Scientist: A phenylalanine sits midway along a strand of our target, a KTSC domain-containing protein from Alicyclobacillus, at a site that also takes in a helix.

The target reads: MEGKETVLFSDYGIEIIRKRDAIYIRYDAGEIVPRFVESRITEEEFYKAIKSPQDAYEVILSIQERESNP

The starting nanobody, numbered sequentially rather than by antibody convention, reads: QVQLVESGGGSVQAGGSLRLSCVASGDTSSIELAGWFRQAPGKEREGVAALFIGLDITYYADSVKGRFTVSLDNAKNTVYLQMNSLKPEDTALYYCAAQRDSVLSNFLRGRPDYWGQGTQVTVSA

Here is the predicted structure of the unmutated complex.
Amino acid sequence: MEGKETVLFSDYGIEIIRKRDAIYIRYDAGEIVPRFVESRITEEEFYKAIKSPQDAYEVILSIQERESNP
Amino acid sequence: QVQLVESGGGSVQAGGSLRLSCVASGDTSSIELAGWFRQAPGKEREGVAALFIGLDITYYADSVKGRFTVSLDNAKNTVYLQMNSLKPEDTALYYCAAQRDSVLSNFLRGRPDYWGQGTQVTVSA
């Protein structure tokens, strides 16, 4: 079904979802004003992000780095 | 309403293997996440493994990763936990658990909707 998404994890202010055959993380990338972002992640990044708030932050930093430096 | 019944527990020497089974009955089509918890004497109950129904995604606690495998037989409505390379630290009462939503954080906080009665696993040195 198009548009179906399944929430896999919701804690620490992040949400991880499954859409079709890919996994995404939703997080707030804003400093003062919220700016919500949804980025595709790997299974390895999923397993790291769910371990702790610090691990989730590290995953988000690596996503931001790769999306800024194509 | 869902009922979960575990079996397959027992005593084994360190290094051995056991396979636990959890047969689900009732409104099983409503289950999105199923898996296993364990509780050792004097410790808090902890999530061991989980499987997202209908997805190719599993979860394992760091203490069991690489040694335990969770799997599902849809035809039998049965969730398995294959436990290899068992250690005395794995000694615990093992519980099957299931929940209607897919949110792993809810599961890991110890709040699944349904629980089995538990099956004892004892690993001797």

Colleague: That is the target's Phe9. The binder's CDR3 follows its strand, while CDR2 reaches the target's Arg18 and the helix bearing Phe46, Tyr47 and Ile50. All structures and outcomes here are computational predictions, reasonable guesses rather than measured results.

Scientist: With the starting binder as the reference, would you expect Asp56 to Tyr plus Ser102 to Val to destabilise the complex?

Colleague: Yes, likely severely. In CDR2, Asp56 only grazes the target's Arg18 and Glu43; in CDR3, Ser102 hydrogen-bonds to the target's Val7 backbone. Valine lacks that hydroxyl, but no reliable binding arrangement emerges, and either swap could be responsible.

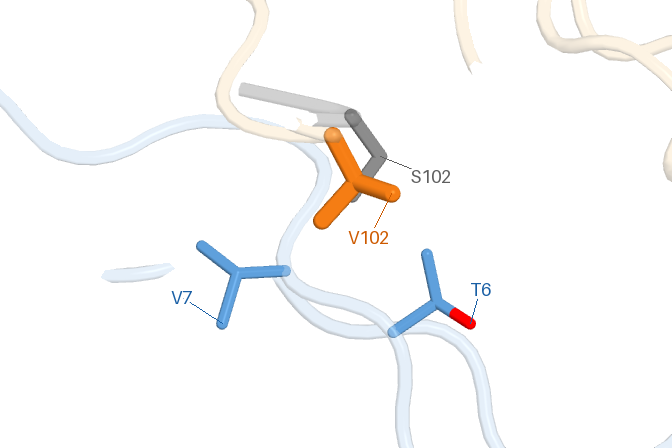
Ser102 to Val beside Thr6 and Val7, with the old side chain gray, the new one orange and target residues blue. Here and below, any dashes link polar atoms that lie close in one sampled model; some don't hold up in repeat predictions, and the text doesn't count them.

Scientist: Suppose Phe52 to Asp and Val103 to Ile were introduced. What would happen to binding?

Colleague: It would probably weaken greatly. Phe52 rests against the target's Leu8, and Val103 against its Val7 and Phe9. The model cannot place this design with confidence. Putting a charge against leucine may be costly, though the swaps aren't separated.

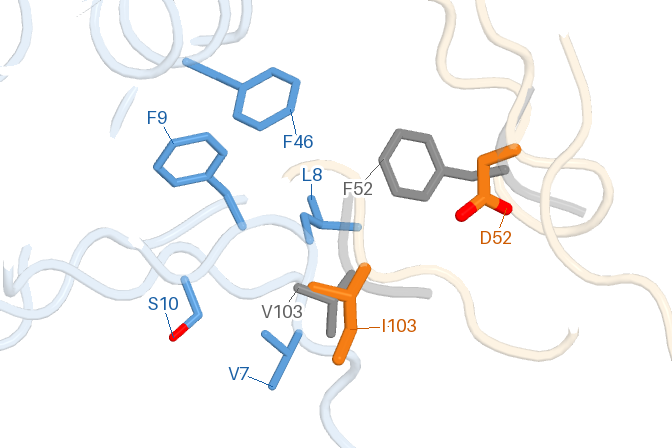
Val103 to Ile and Phe52 to Asp, with target Val7, Leu8, Phe9 and Phe46.

Scientist: Does Phe52 to Tyr with Leu104 to Phe strengthen the binder's hold?

Colleague: No, predicted binding gets much weaker, with no dependable docking. Phe52 meets the target's Leu8, and Leu104 hydrogen-bonds to that residue backbone to backbone. Both swaps add bulk, so either might crowd the pairing.

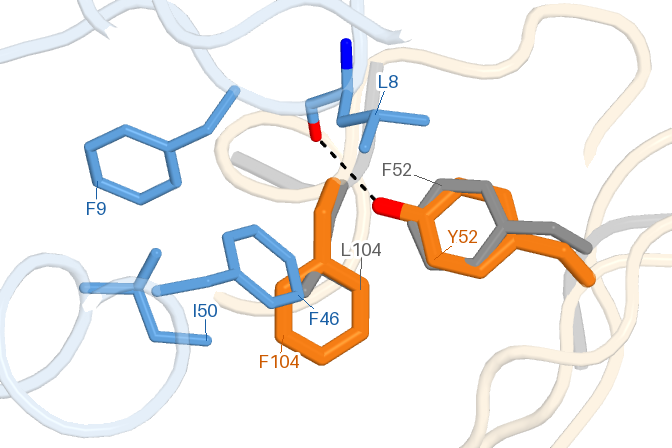
Leu104 to Phe and Phe52 to Tyr, with target Leu8, Phe9, Phe46 and Ile50.

Scientist: Might Ser102 to Gly alone be expected to bind more poorly?

Colleague: Yes, far poorer binding is expected, and the binder's placement becomes uncertain. Glycine removes the hydroxyl that bonds to the target's Val7 and may also loosen the loop.

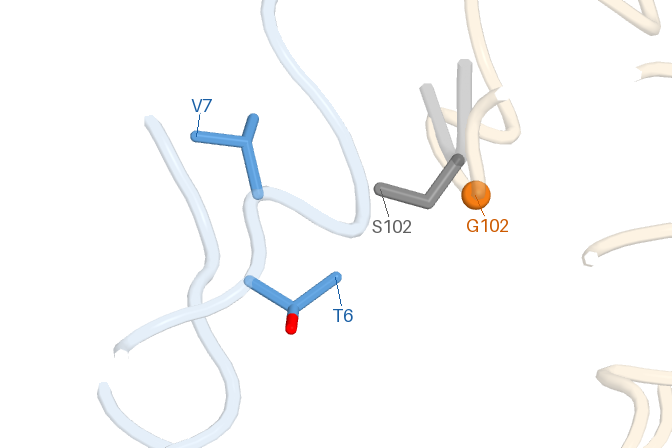
Ser102 to Gly near target Thr6 and Val7.

Scientist: Compare Ser105 to Ala with the reference: which binds more tightly?

Colleague: The reference, by a wide predicted margin. Ser105, in CDR3, touches the target's Phe9 and hydrogen-bonds to its Ser10 backbone. Alanine keeps only the Phe9 contact. Although the binder's Phe52 gains the target's Phe46, that apparently cannot replace the bond.

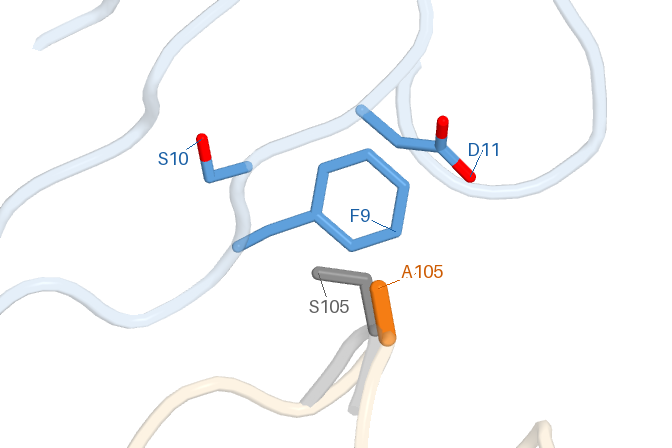
Ser105 to Ala with target Phe9, Ser10 and Asp11.

Scientist: Would you expect Tyr59 to Arg with Ser105 to Asp to destabilise the complex?

Colleague: Yes, likely a great deal; no trustworthy arrangement is found. Tyr59, in CDR2, normally lies against the target's Ile50. Arginine might suit that greasy patch poorly, or aspartate might repel the target's Asp11.

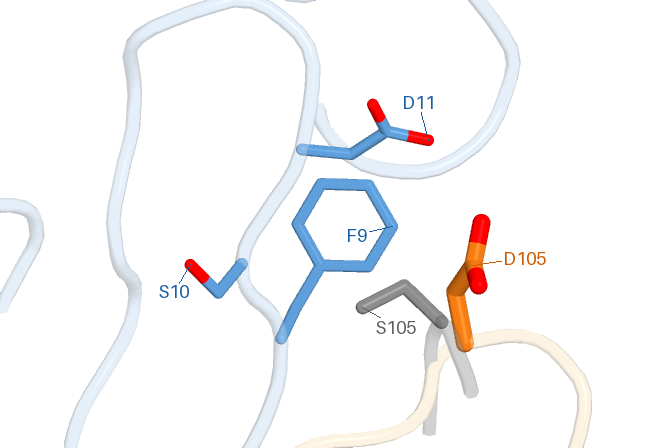
Ser105 to Asp with target Phe9, Ser10 and Asp11.

Scientist: Suppose the swap were Ser105 to Thr. What happens to binding?

Colleague: It would probably weaken sharply. Threonine keeps the bond to the target's Ser10, but leans on Ser10 and Asp11 instead of Phe9. Its extra methyl may not fit, so a hydroxyl alone seems insufficient.

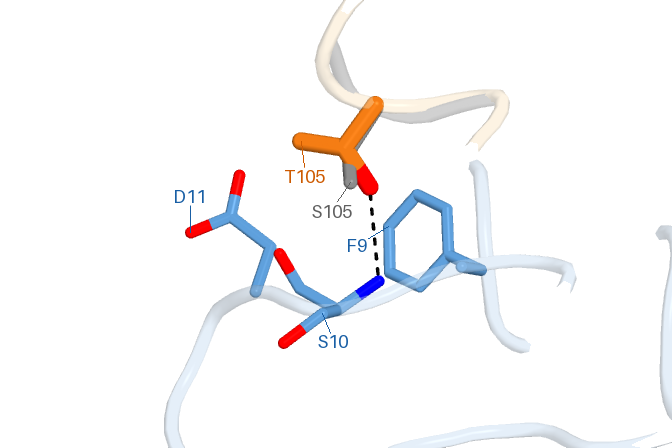
Ser105 to Thr with target Phe9, Ser10 and Asp11.

Scientist: Does Ser105 to Asn strengthen the hold?

Colleague: No, modelled binding gets weaker. Asparagine retains both the contact with the target's Phe9 and the Ser10 bond, so the contacts don't explain the loss. Its greater size is one possibility.

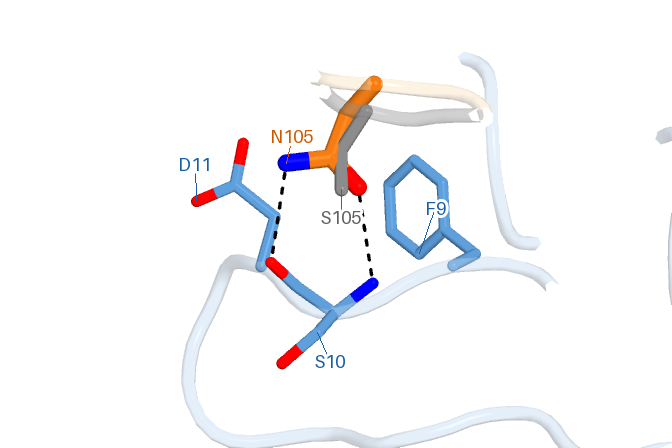
Ser105 to Asn with target Phe9, Ser10 and Asp11.

Scientist: Might Leu104 to Trp bind more poorly?

Colleague: Yes, much poorer binding is expected, without a credible docking position. Tryptophan could in principle make leucine's backbone pairing with the target's Leu8, but its rings are presumably too large here.

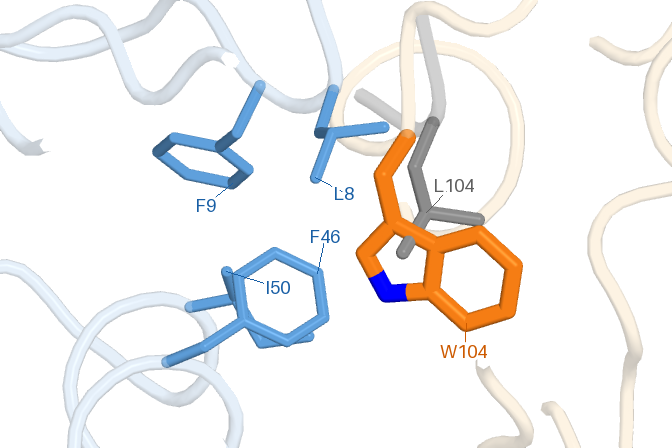
Leu104 to Trp with target Leu8, Phe9, Phe46 and Ile50.

Scientist: Compare Leu104 to Ile with the reference: which binds more tightly?

Colleague: The isoleucine design is predicted to, and becomes the reference. It keeps the pairing with the target's Leu8 and adds contact with Phe9, while the binder's Phe52 reaches the target's Phe46. Isoleucine branches close to the backbone and favors strand geometry, which may suit this pairing.

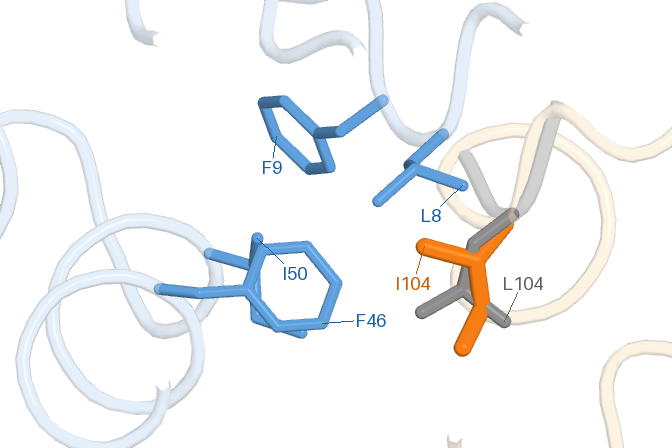
Leu104 to Ile with target Leu8, Phe9, Phe46 and Ile50.

Scientist: Would you expect Leu108 to Gln to destabilise the complex?

Colleague: No, stability likely stays about the same. This CDR3 residue trades nonpolar contact with the target's Ile50 for a hydrogen bond to its backbone. The binder's Ile104 gains Ile50, while Phe52 loses the target's Phe46. These changes seem to cancel, and leucine stays.

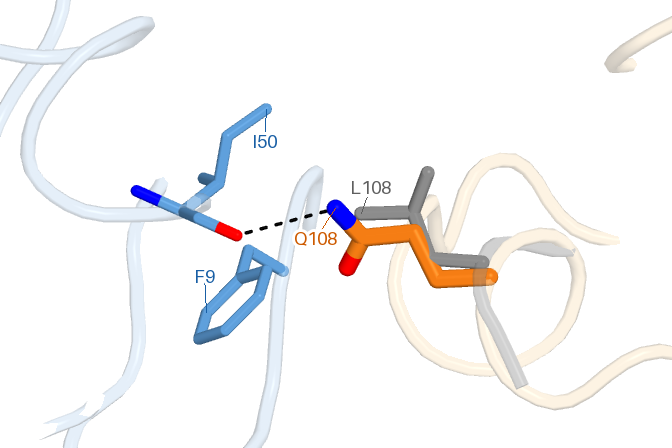
Leu108 to Gln with target Phe9 and Ile50.

Scientist: Suppose Asp56 to Lys and Ser105 to Gly went in together. What happens?

Colleague: Binding would probably weaken substantially. Aspartate brushes the target's Glu43, but lysine finds no lasting partner. Glycine loses the bond to the target's Ser10 and scarcely reaches Phe9, although the binder's Ile57 gains the target's Ile23. The loss resembles alanine's at 105, but lysine may contribute.

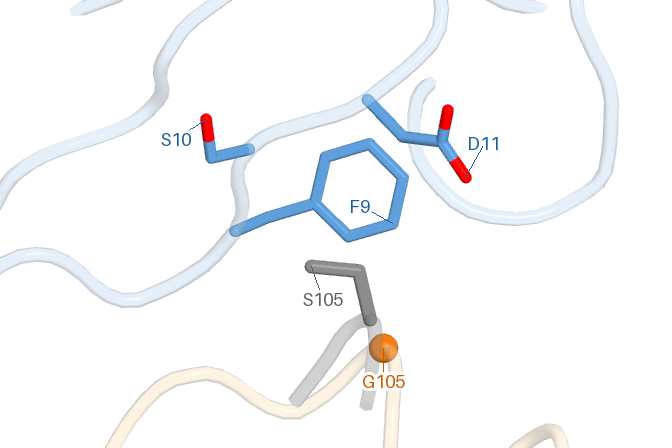
Ser105 to Gly with target Phe9, Ser10 and Asp11.

Scientist: Does Ser102 to Gly strengthen the hold now that Ile104 is present?

Colleague: No, predicted binding gets weaker, though less drastically than before. Glycine only skims the target's Val7 and Leu8, without serine's hydrogen bond. The binder does dock this time, perhaps steadied by Ile104.

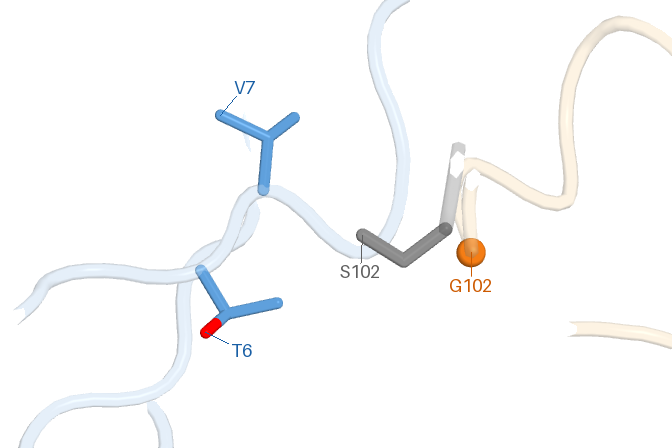
Ser102 to Gly near target Thr6 and Val7.

Scientist: Might Asp101 to Asn bind more poorly?

Colleague: No; predicted binding is similar. Neither side chain at this CDR3 position keeps contact with the target, so removing the charge seems immaterial. The reference keeps aspartate.

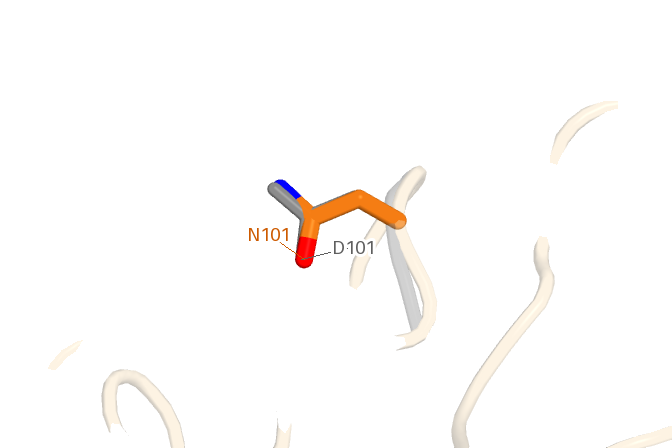
Asp101 to Asn, with no target residue close enough to draw.

Scientist: Compare Val103 to Leu with the reference: which binds more tightly?

Colleague: The leucine design, by prediction, so it becomes the reference. Both residues meet the target's Val7 and Phe9, but the longer leucine may cover them better. The binder's Ile104 also gains the target's Ile50, though the Gln108 design has that contact too, with no net benefit.

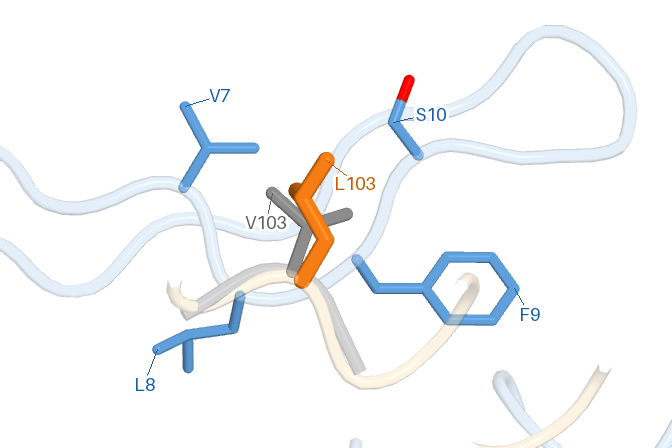
Val103 to Leu with target Val7, Leu8, Phe9 and Ser10.

Scientist: Would you expect Ile57 to Met with Arg109 to Lys to destabilise the complex?

Colleague: No, it is likely stabilised, and both swaps join the reference. In CDR2, flexible methionine keeps isoleucine's contacts with the target's Leu8 and Arg18 and adds Phe46. In CDR3, lysine preserves the salt bridge to the target's Asp11 but drops arginine's bond to Ser10. The binder's Leu55 gains a backbone hydrogen bond to the target's Arg18, while Ser102 loses its bond to Val7, which therefore seems dispensable here. Neither swap can be credited alone.

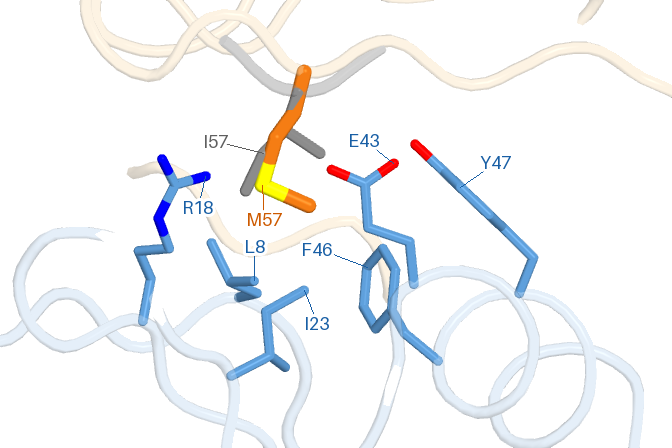
Ile57 to Met with target residues including Leu8, Arg18 and Phe46.

Scientist: Suppose Ser105 to Asn were introduced into this reference. What happens?

Colleague: Binding would probably weaken greatly, so serine stays. Asparagine keeps the contact with the target's Phe9 and the Ser10 bond, and also presses against Ser10. The contacts show no clear cause, though crowding is plausible.

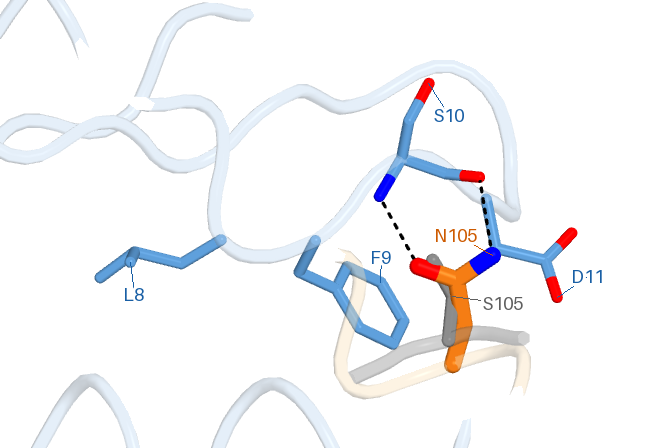
Ser105 to Asn with target Leu8, Phe9, Ser10 and Asp11.

Scientist: Which design is best overall?

Colleague: The one combining Leu104 to Ile, Val103 to Leu, Ile57 to Met and Arg109 to Lys. It is predicted to bind far better than the start, with a confidently modelled interface.

Its sequence is: QVQLVESGGGSVQAGGSLRLSCVASGDTSSIELAGWFRQAPGKEREGVAALFIGLDMTYYADSVKGRFTVSLDNAKNTVYLQMNSLKPEDTALYYCAAQRDSLISNFLKGRPDYWGQGTQVTVSA

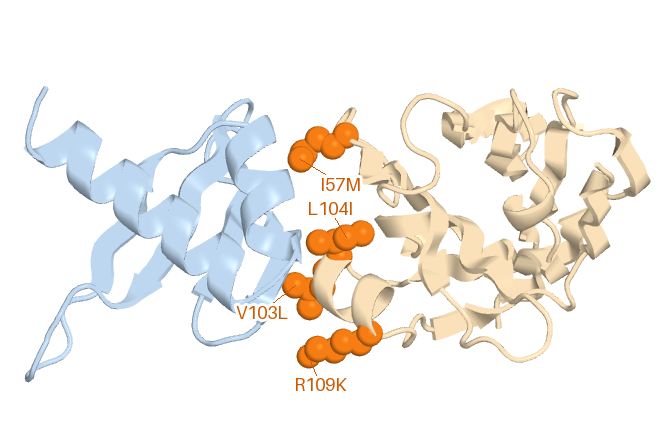
The final complex, with the target pale blue, the binder pale orange and the changed side chains as orange spheres.

Scientist: So what does this target want from a binder?

Colleague: The predictions favor a close fit along its strand: leucine at binder position 103 against Val7 and Phe9, and isoleucine at 104, pairing with Leu8 and touching Phe9, Phe46 and Ile50. Position 105 prefers serine, apparently for being small while bonding to Ser10. A positive side chain at 109 meets the target's Asp11.

In CDR2, the favored design sets nonpolar Phe52 and Met57 against the target's Leu8 and Phe46, and Tyr59 against Ile50. The binder's Thr58 hydrogen-bonds to the target's Tyr47, and framework Asp62 forms a salt bridge with its Lys51, though no swap tests either.

Binder positions 101 and 108 tolerate the polar swaps tried. The predictions argue against glycine at 102, tryptophan at 104 and replacing Ser105, and, less certainly because the swaps come paired, against phenylalanine at 104 or changing Phe52, Asp56 or Tyr59.